Designing a minibinder against HisIE

The target is the bacterial histidine biosynthesis bifunctional protein HisIE, possibly a single domain of it.

Target sequence: MTGSNSAADLEEGTALQLDFTKVAKAAEQSPDVIPVAVQDADSKEVILVAYVNEEALQRTIRTRIATFWSTSRRELWIKGETSGNHFEMVEVRVNCEQNSLLYVVRPKGDGICHTKNSQGMARDCYYRRLDLESGILENLNP

Starting binder sequence: GIVWYEIKPGMTPREIANELRSAMFKVSVNFLDLIENLPNAPELEKKAKSLYASHKAAVKKGDLAGAEKIKDEMIALYDEVEAAQ

A model of the two together, with the target as the first chain:
């Protein structure tokens, strides 16, 4: 689905509006990246999916601070750079074909999403659940 | 050392900026960890955040010598606080 009228409707609404063209667009702008799933070491929840190129991975390894590549801005993305609330690396796992990574981290702060709940606290990225029977989104952190 | 700093011949201006930015952020994180439980931690945190902001501005405008000086100031601050403990 496409055609959202506002960012608020996209981020807070109950209608599913996935953009299946996003990966093709990312590949055109940043062809040398692989996906990374990011897992909280304590909760075991996957909190983010992002991308790395070789540069971002090398900086993650050296600093032990999760560092990604922004495919849309074509630049390095150091998580927590403005706030100081970074992802401290615990472990890096590699899948069988070596075309994706798992970063196990300890976040130093609240959430990673720019949206905030009714208490003014930042959310994690996966704050809405798709109801598998109705196809409607339920906000788990309103 | 505490921080890896890899400026190599042939690096582009973007790669150099990214190296400096990443290294300085790590120094800043290490400092915040060092001061976490000190009674004057809020004052030290403010100083560290100011140094980081200044470093970021220097790198953005291409003032690499200024950025290096600010990094040295942060490291010196770290060493002074560590030695006092």
């Amino acid at each position: 689905m496409t055609g959202s009228n506002s960012a608020a409707d996209l981020e807070e609404g109950t209608a599913l509006q996935l953009d299946f063209t996003k990966v093709a667009k990312a590949a055109e702008q940043s062809p040398d990246v692989i996906p990374v799933a990011v897992q909280d070491a304590d909760s075991k929840e996957v909190i983010l999916v992002a991308y790395v190129n070789e540069e971002a991975l090398q900086r993650t390894i050296r600093t032990r601070i999760a560092t990604f590549w922004s495919t849309s801005r074509r630049e390095l993305w150091i998580k927590g750079e403005t706030s100081g609330n970074h992802f401290e690396m615990v472990e890096v796992r590699v899948n069988c074909e070596q075309n994706s990574l798992l970063y196990v981290v300890r976040p130093k702060g609240d959430g990673i999403c720019h949206t905030k709940n009714s208490q003014g606290m930042a959310r994690d990225c996966y704050y809405r659940r798709l109801d598998l029977e109705s196809g409607i989104l339920e906000n788990l952190n309103p | 050392g505490i921080v890896w700093y890899e400026i190599k011949p042939g690096m582009t201006p973007r790669e150099i900026a990214n190296e400096l930015r990443s290294a300085m952020f790590k120094v800043s994180v290490n400092f915040l960890d060092l001061i976490e439980n000190l009674p004057n931690a809020p004052e030290l945190e403010k100083k560290a955040k100011s140094l980081y902001a200044s470093h970021k501005a220097a790198v953005k405008k291409g003032d690499l010598a200024g950025a290096e000086k600010i990094k040295d100031e942060m490291i010196a601050l770290y060493d002074e606080v560590e030695a006092a403990q």

Every structure and binding outcome here comes from prediction, not from measurement.

Round 1 combines E6Q, R14K, E19Y and K26R. True or false: this variant binds less tightly than the starting design?

Prediction: True, far less tightly. In the binder, loop residue E6 forms a salt bridge with target R62. On helix 1, E19 pairs with target R59 and R62, K26 meets T63 and I65, and R14 has no steady partner. The variant cannot be placed reliably. Lost charge pairing may contribute, but no swap can be singled out.

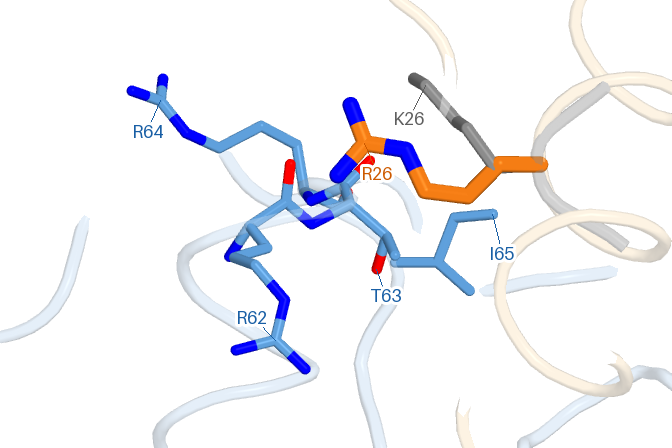
K26R overlaid on the earlier pose near target R62, T63, R64 and I65, with the old side chain gray, the new orange and target residues blue. Only one of the repeated predictions is pictured each time, with dashes for its possible hydrogen bonds; some don't hold up in repeat predictions, and the text doesn't count them.

In round 2, what should we expect of P9E relative to the starting design?

Prediction: Likely improved binding. Neither residue at this loop position holds the target. Elsewhere, binder Y52 moves its hydrogen bond to the backbone of target E81, while binder E15 and S22 loosen from R59. These shifts do not clearly explain the gain. The P9E variant becomes the working design.

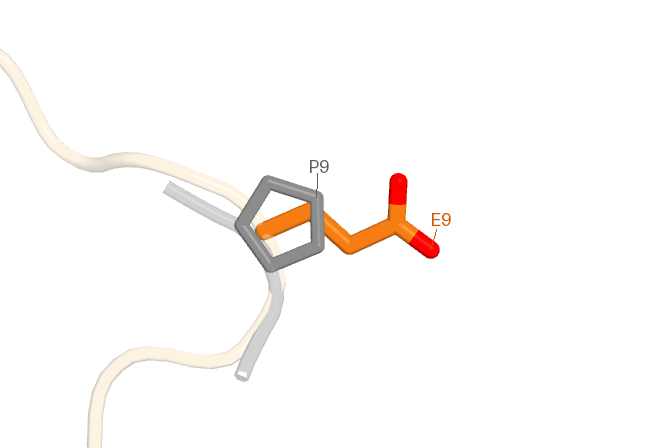
P9E, with no target residue near enough to draw.

Round 3 tries N18D. Is binding preserved?

Prediction: No, it is reduced. Binder N18, on helix 1, hydrogen-bonds to target E55 and rests against L76. Aspartate keeps the L76 contact but trades the bond for a negative charge beside E55, which binder E15 now also approaches. Repulsion is a plausible cost in this setting, and N18 stays.

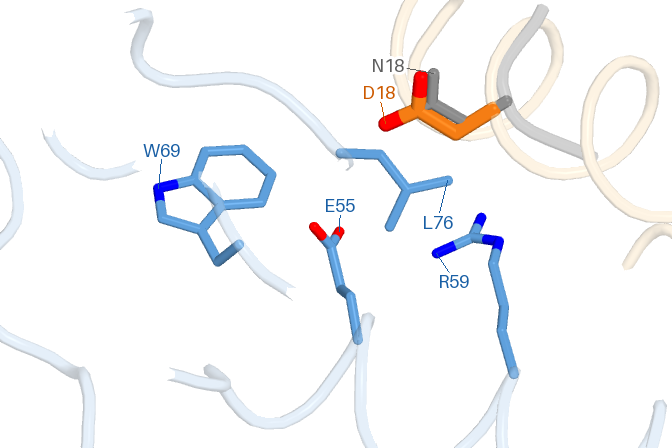
N18D among target E55, R59, W69 and L76.

Is binding preserved, improved or reduced after round 4's E19L?

Prediction: Greatly reduced. Uncharged leucine cannot keep the salt bridges that binder E19 makes with target R59 and R62, and no dependable complex emerges. This version of the binder seems to rely on that pairing, and it keeps E19.

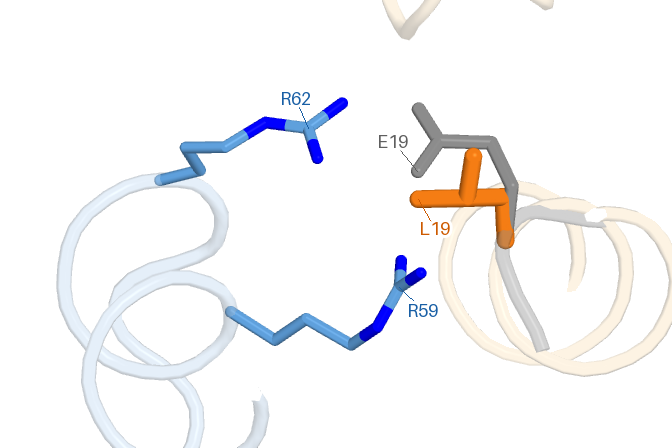
E19L overlaid on the earlier pose beside target R59 and R62.

Should we worry that N30R, in round 5, might wreck binding?

Prediction: Yes, binding worsens sharply. Binder N30, on helix 1, has no lasting target contact to lose, yet with arginine the model finds no convincing placement. The contacts do not explain this, and the swap is set aside.

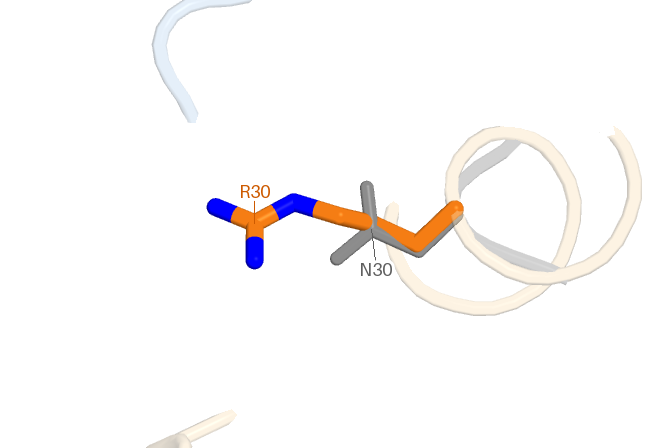
N30R overlaid on the earlier pose, with no target residue near enough to draw.

Round 6 brings E15S, E19K, R21Y and Y52V. Does this variant bind more tightly than the working design?

Prediction: No, binding is much weaker. Binder E15 only grazes target R59, but R21, also on helix 1, bonds to the L76 backbone, lies against I78 and pairs with E81. Tyrosine removes that charge, K19 would face the target's arginines, and V52 cannot replace tyrosine's hydrogen bond. Any of these could leave the docking as uncertain as it is.

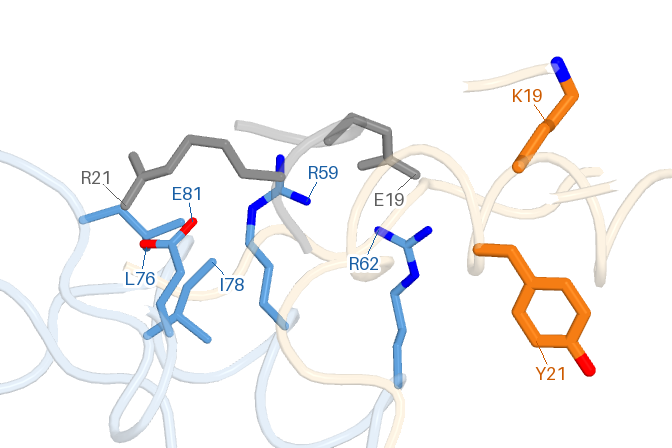
R21Y and E19K overlaid on the earlier pose near target R59, R62, L76, I78 and E81.

True or false for round 7: K26A binds less tightly than the working design?

Prediction: False; binding is roughly equal. Alanine still touches target T63 but gives up lysine's bond to its backbone and the contact with I65. Binder S22 meanwhile settles against R59. The long side chain appears dispensable, though without a gain the working design is unchanged.

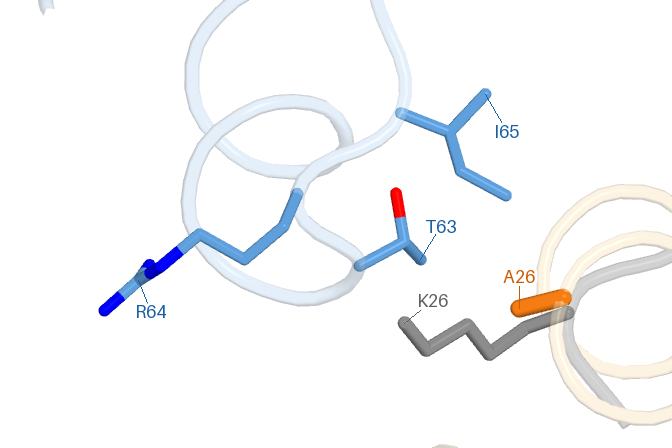
K26A beside target T63, R64 and I65.

What outcome is expected from Y52F in round 8?

Prediction: Binding is likely comparable. On binder helix 2, Y52 hydrogen-bonds to the backbone of target E81. Phenylalanine lacks the hydroxyl but leans against E81, suggesting that the ring is enough. Y52 stays.

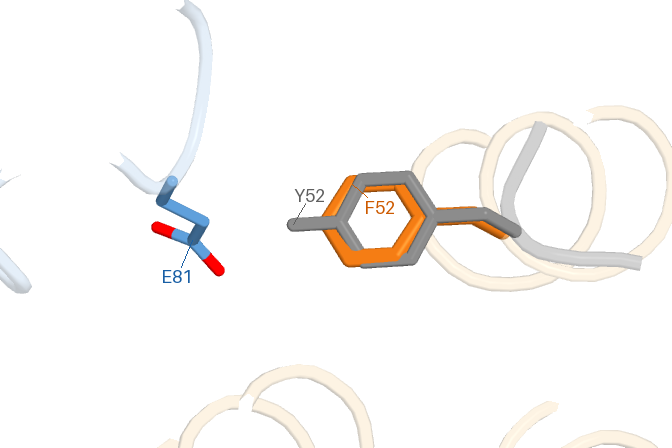
Y52F beside target E81.

Round 9 makes R21K, S22V, V29I and K71A. Is binding preserved?

Prediction: No, it falls steeply, with no trustworthy arrangement of the chains. Lysine keeps the charge of binder R21 but not its broad hydrogen-bonding head. The swaps on helix 1 also enlarge S22, which brushes target R59, T63 and I78, and V29, which sits against I65 and H86. K71, on helix 3, has no steady contact. Crowding is possible, but the causes are entangled.

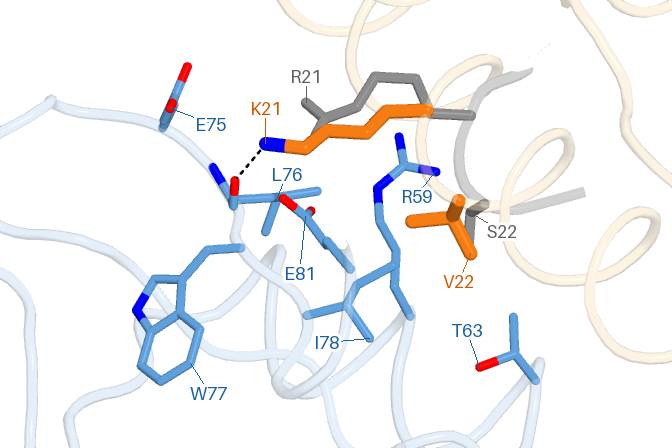
R21K and S22V among target R59, T63, E75, L76, W77, I78 and E81.

Do N18Q, E19L, F25I and K26G together preserve, improve or reduce binding in round 10?

Prediction: They reduce it greatly, and the binder finds no reliable seat. Its F25, on helix 1, nestles among target I65, I78, G80, E81 and H86, a space isoleucine may fill poorly. Glutamine lengthens the partner of target E55, and glycine can weaken a helix. However, E19L alone already causes a comparable loss in this design.

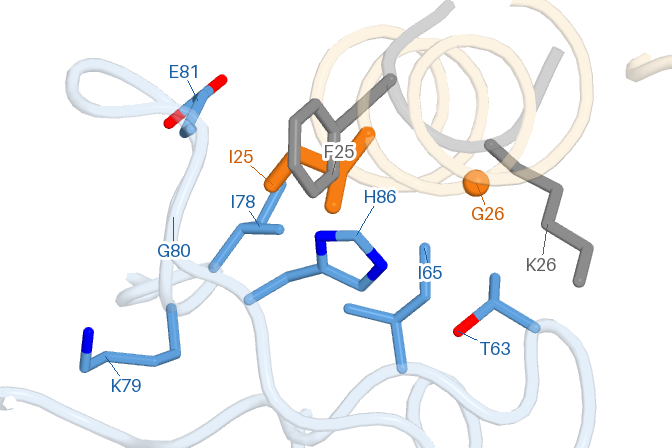
F25I and K26G overlaid on the earlier pose near target T63, I65, I78, G80, E81 and H86.

Is there reason to fear for binding with round 11's F25Y?

Prediction: Yes, it becomes far worse. Adding just a hydroxyl to the binder's ring leaves the complex unresolved. The pocket around target I65, I78 and H86 probably lacks the room or a bonding partner for it. F25 stays.

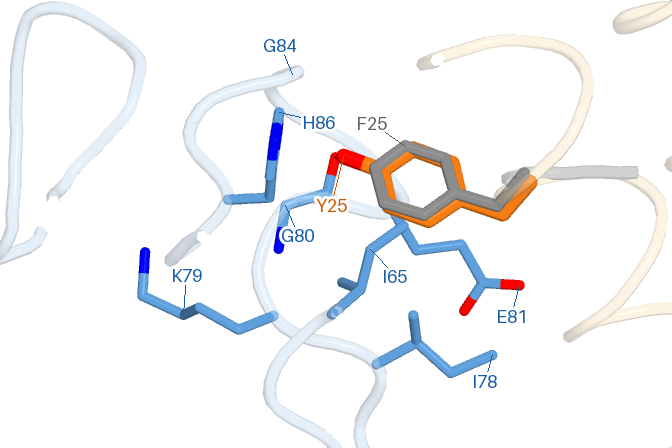
F25Y among target I65, I78, K79, G80, E81, G84 and H86.

Does round 12's combination of E19Y, S22E, K26N and Y52H bind more tightly than the working design?

Prediction: No, far less tightly, and no credible pose results. The binder loses E19's salt bridges, gains a larger, charged residue near target I78, and alters its contacts with T63 and E81. Since positions 26 and 52 have each tolerated a swap, 19 and 22 are likelier suspects, though neither is isolated.

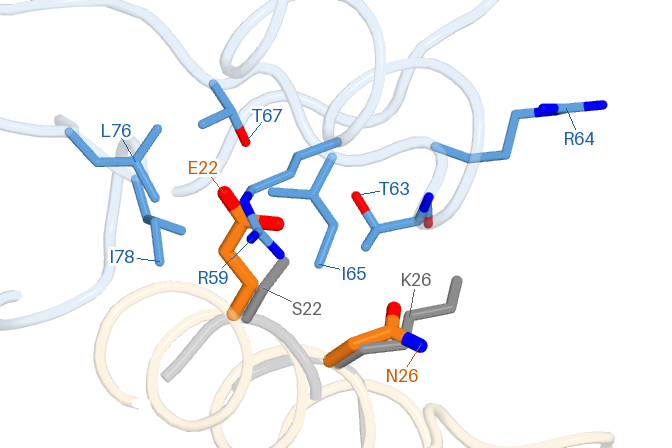
S22E and K26N overlaid on the earlier pose near target R59, T63, R64, I65, T67, L76 and I78.

Round 13 tests S22I. True or false: it binds less tightly than the working design?

Prediction: True, binding is weaker. Isoleucine presses against target R59, T63 and I78, which serine only skims, and binder E15 regains a backbone hydrogen bond to R59. More contact need not mean a better fit: a branched, greasy group may crowd this partly polar spot. S22 stays.

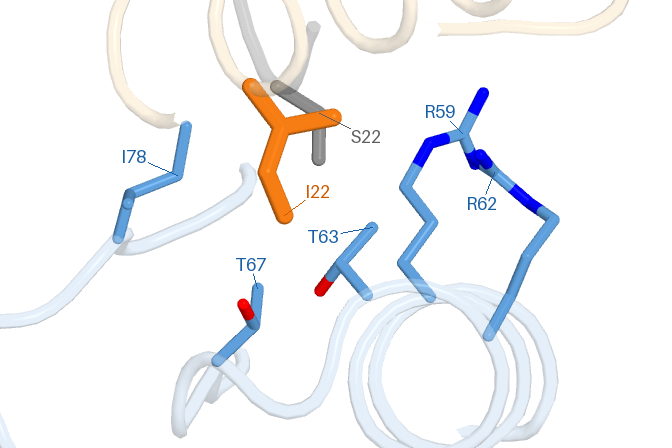
S22I among target R59, R62, T63, T67 and I78.

What do we expect of round 14's I2P, K26A, N30R and M74L?

Prediction: Likely improved binding. Binder R30 now bonds to the backbone of target T63 and forms a salt bridge with E88. A26 touches T63, and S22 meets R59. Positions 2, in a loop, and 74, on helix 3, make no steady contact before or after. N30R alone was very damaging, so perhaps removing K26 frees room and the T63 backbone for arginine, though the other swaps may contribute. All four enter the working design.

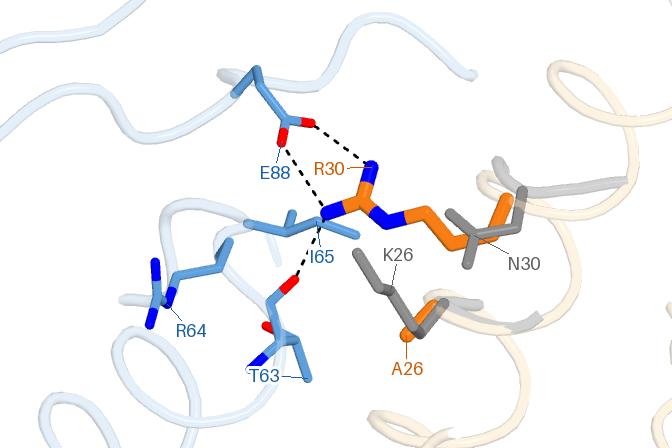
K26A and N30R near target T63, R64, I65 and E88.

Round 15 pairs E19L with K71L. Is binding preserved?

Prediction: Preserved and improved. By now binder E19 pairs only with target R59, and leucine keeps contact with that residue without the salt bridge. Position 71 still has no target partner. Why the contrast with round 4? R30 may supply an anchor that makes the charge expendable, or L71 may help indirectly. Both swaps carry forward.

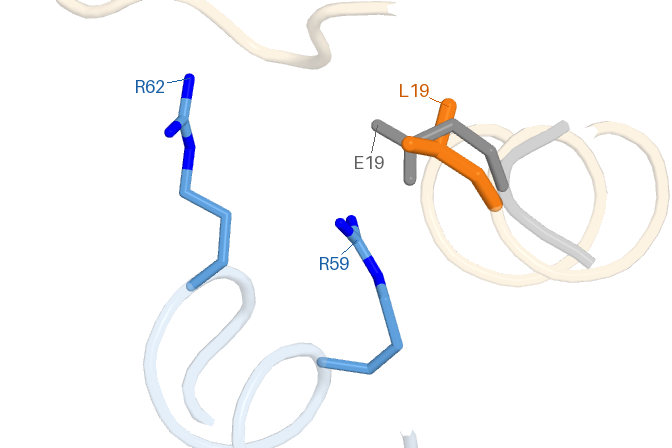
E19L beside target R59 and R62.

With V3I, E15L, A23I and F25Y in round 16, is binding preserved, improved or reduced?

Prediction: Sharply reduced, with the binder's position left uncertain. Its loop residue V3 has no steady contact, while E15 and A23, on helix 1, lightly touch target E55 and R59 respectively. Disturbing the F25 pocket could suffice, given round 11, but the other swaps are not cleared.

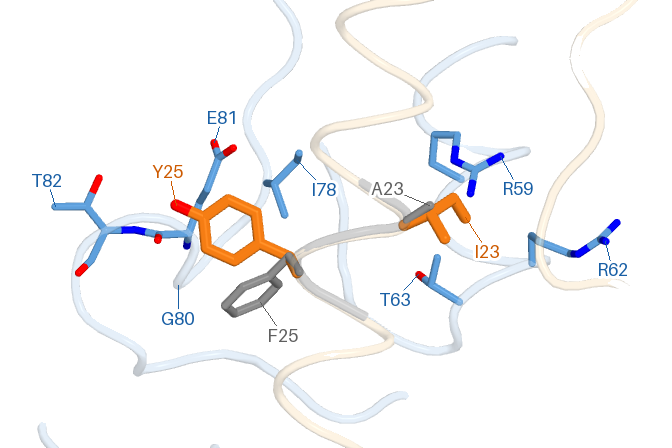
F25Y and A23I overlaid on the earlier pose near target R59, R62, T63, I78, G80, E81 and T82.

Should R21V in round 17 make us worry about binding?

Prediction: Yes, binding is much worse. Valine scarcely reaches target E81 and loses arginine's salt bridge and its hold on L76 and I78. The binder shifts, parting its N18 from target E55, S22 from R59 and F25 from I65. R21 seems to position the whole helix, and it stays.

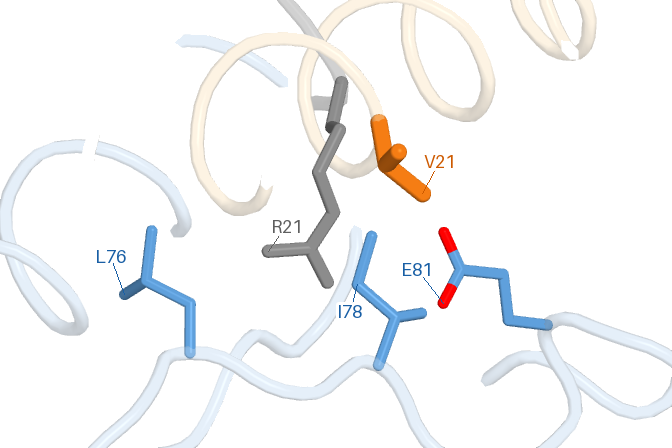
R21V near target L76, I78 and E81.

Round 18 offers R14K with A26E. Does the variant bind more tightly than the working design?

Prediction: No, binding is essentially unchanged. Binder R14 has by now formed a salt bridge with target E55; lysine bonds to the R74 backbone instead. E26 keeps the T63 contact and adds I65. These changes may be minor or may cancel, and neither swap is kept.

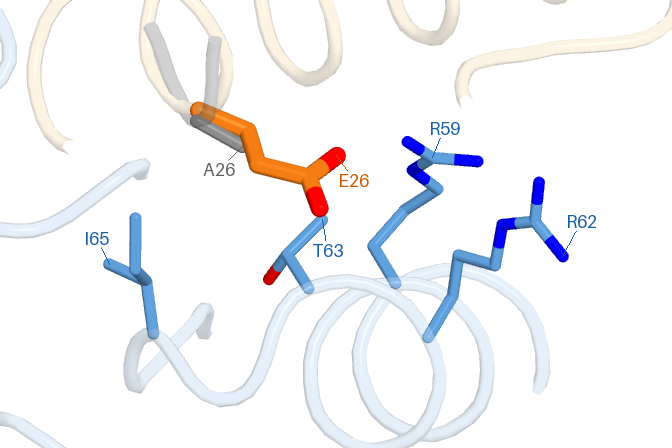
A26E near target R59, R62, T63 and I65.

Round 19 returns to N18D. True or false: it binds less tightly than the working design?

Prediction: False; it binds more tightly. Binder D18 loses asparagine's hydrogen bond to target E55 and lies near the like charges of E55 and E75, but it touches E75 and L76 and bonds to the L76 backbone. Binder R14 gains contact with W69 and E75, and W4 makes a backbone hydrogen bond to R59. Unlike in round 3, R14 is engaged nearby and may offset the repulsion. The swap is kept.

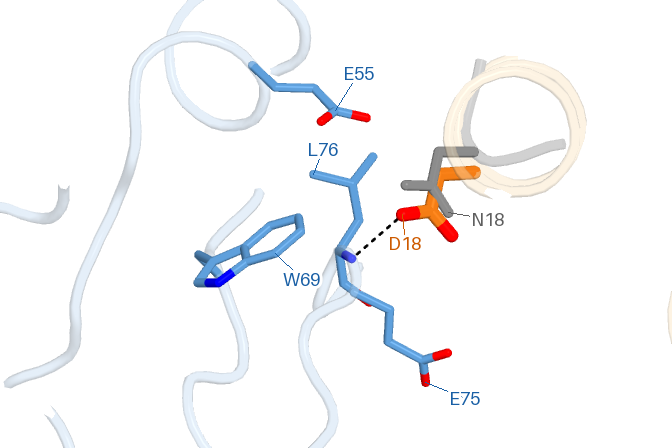
N18D among target E55, W69, E75 and L76.

The best design overall carries I2P, P9E, N18D, E19L, K26A, N30R, K71L and M74L. It has a confidently modelled interface and is predicted to bind far better than the start.

Final binder sequence: GPVWYEIKEGMTPREIADLLRSAMFAVSVRFLDLIENLPNAPELEKKAKSLYASHKAAVKKGDLAGAEKILDELIALYDEVEAAQ

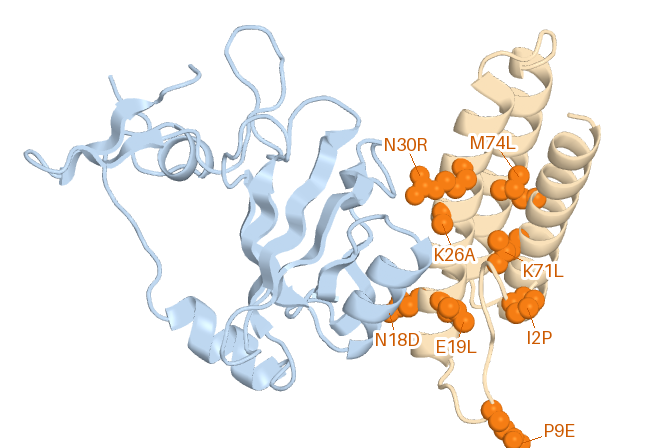
The final complex, with the target pale blue, the binder pale orange and side chains that differ from the start as orange spheres.

So what does this target want? The predictions favor a binder helix with phenylalanine at 25 in the pocket of target I65, I78 and H86, flanked by V29, and arginine at 21 reaching target L76 and E81. They favor a small serine at 22 and accept either tyrosine or phenylalanine at 52. Tyrosine at 25, valine at 21 and isoleucine at 22 are best avoided.

Other preferences depend on context. Arginine at binder position 30 reaches target T63 and E88 in designs without K26. Leucine at 19, against target R59, is favored only with R30 and L71 present, and aspartate at 18 only once binder R14 engages the acidic patch around target E55. Each is predicted to harm binding when made alone in the earlier design, so none should be copied without its surroundings.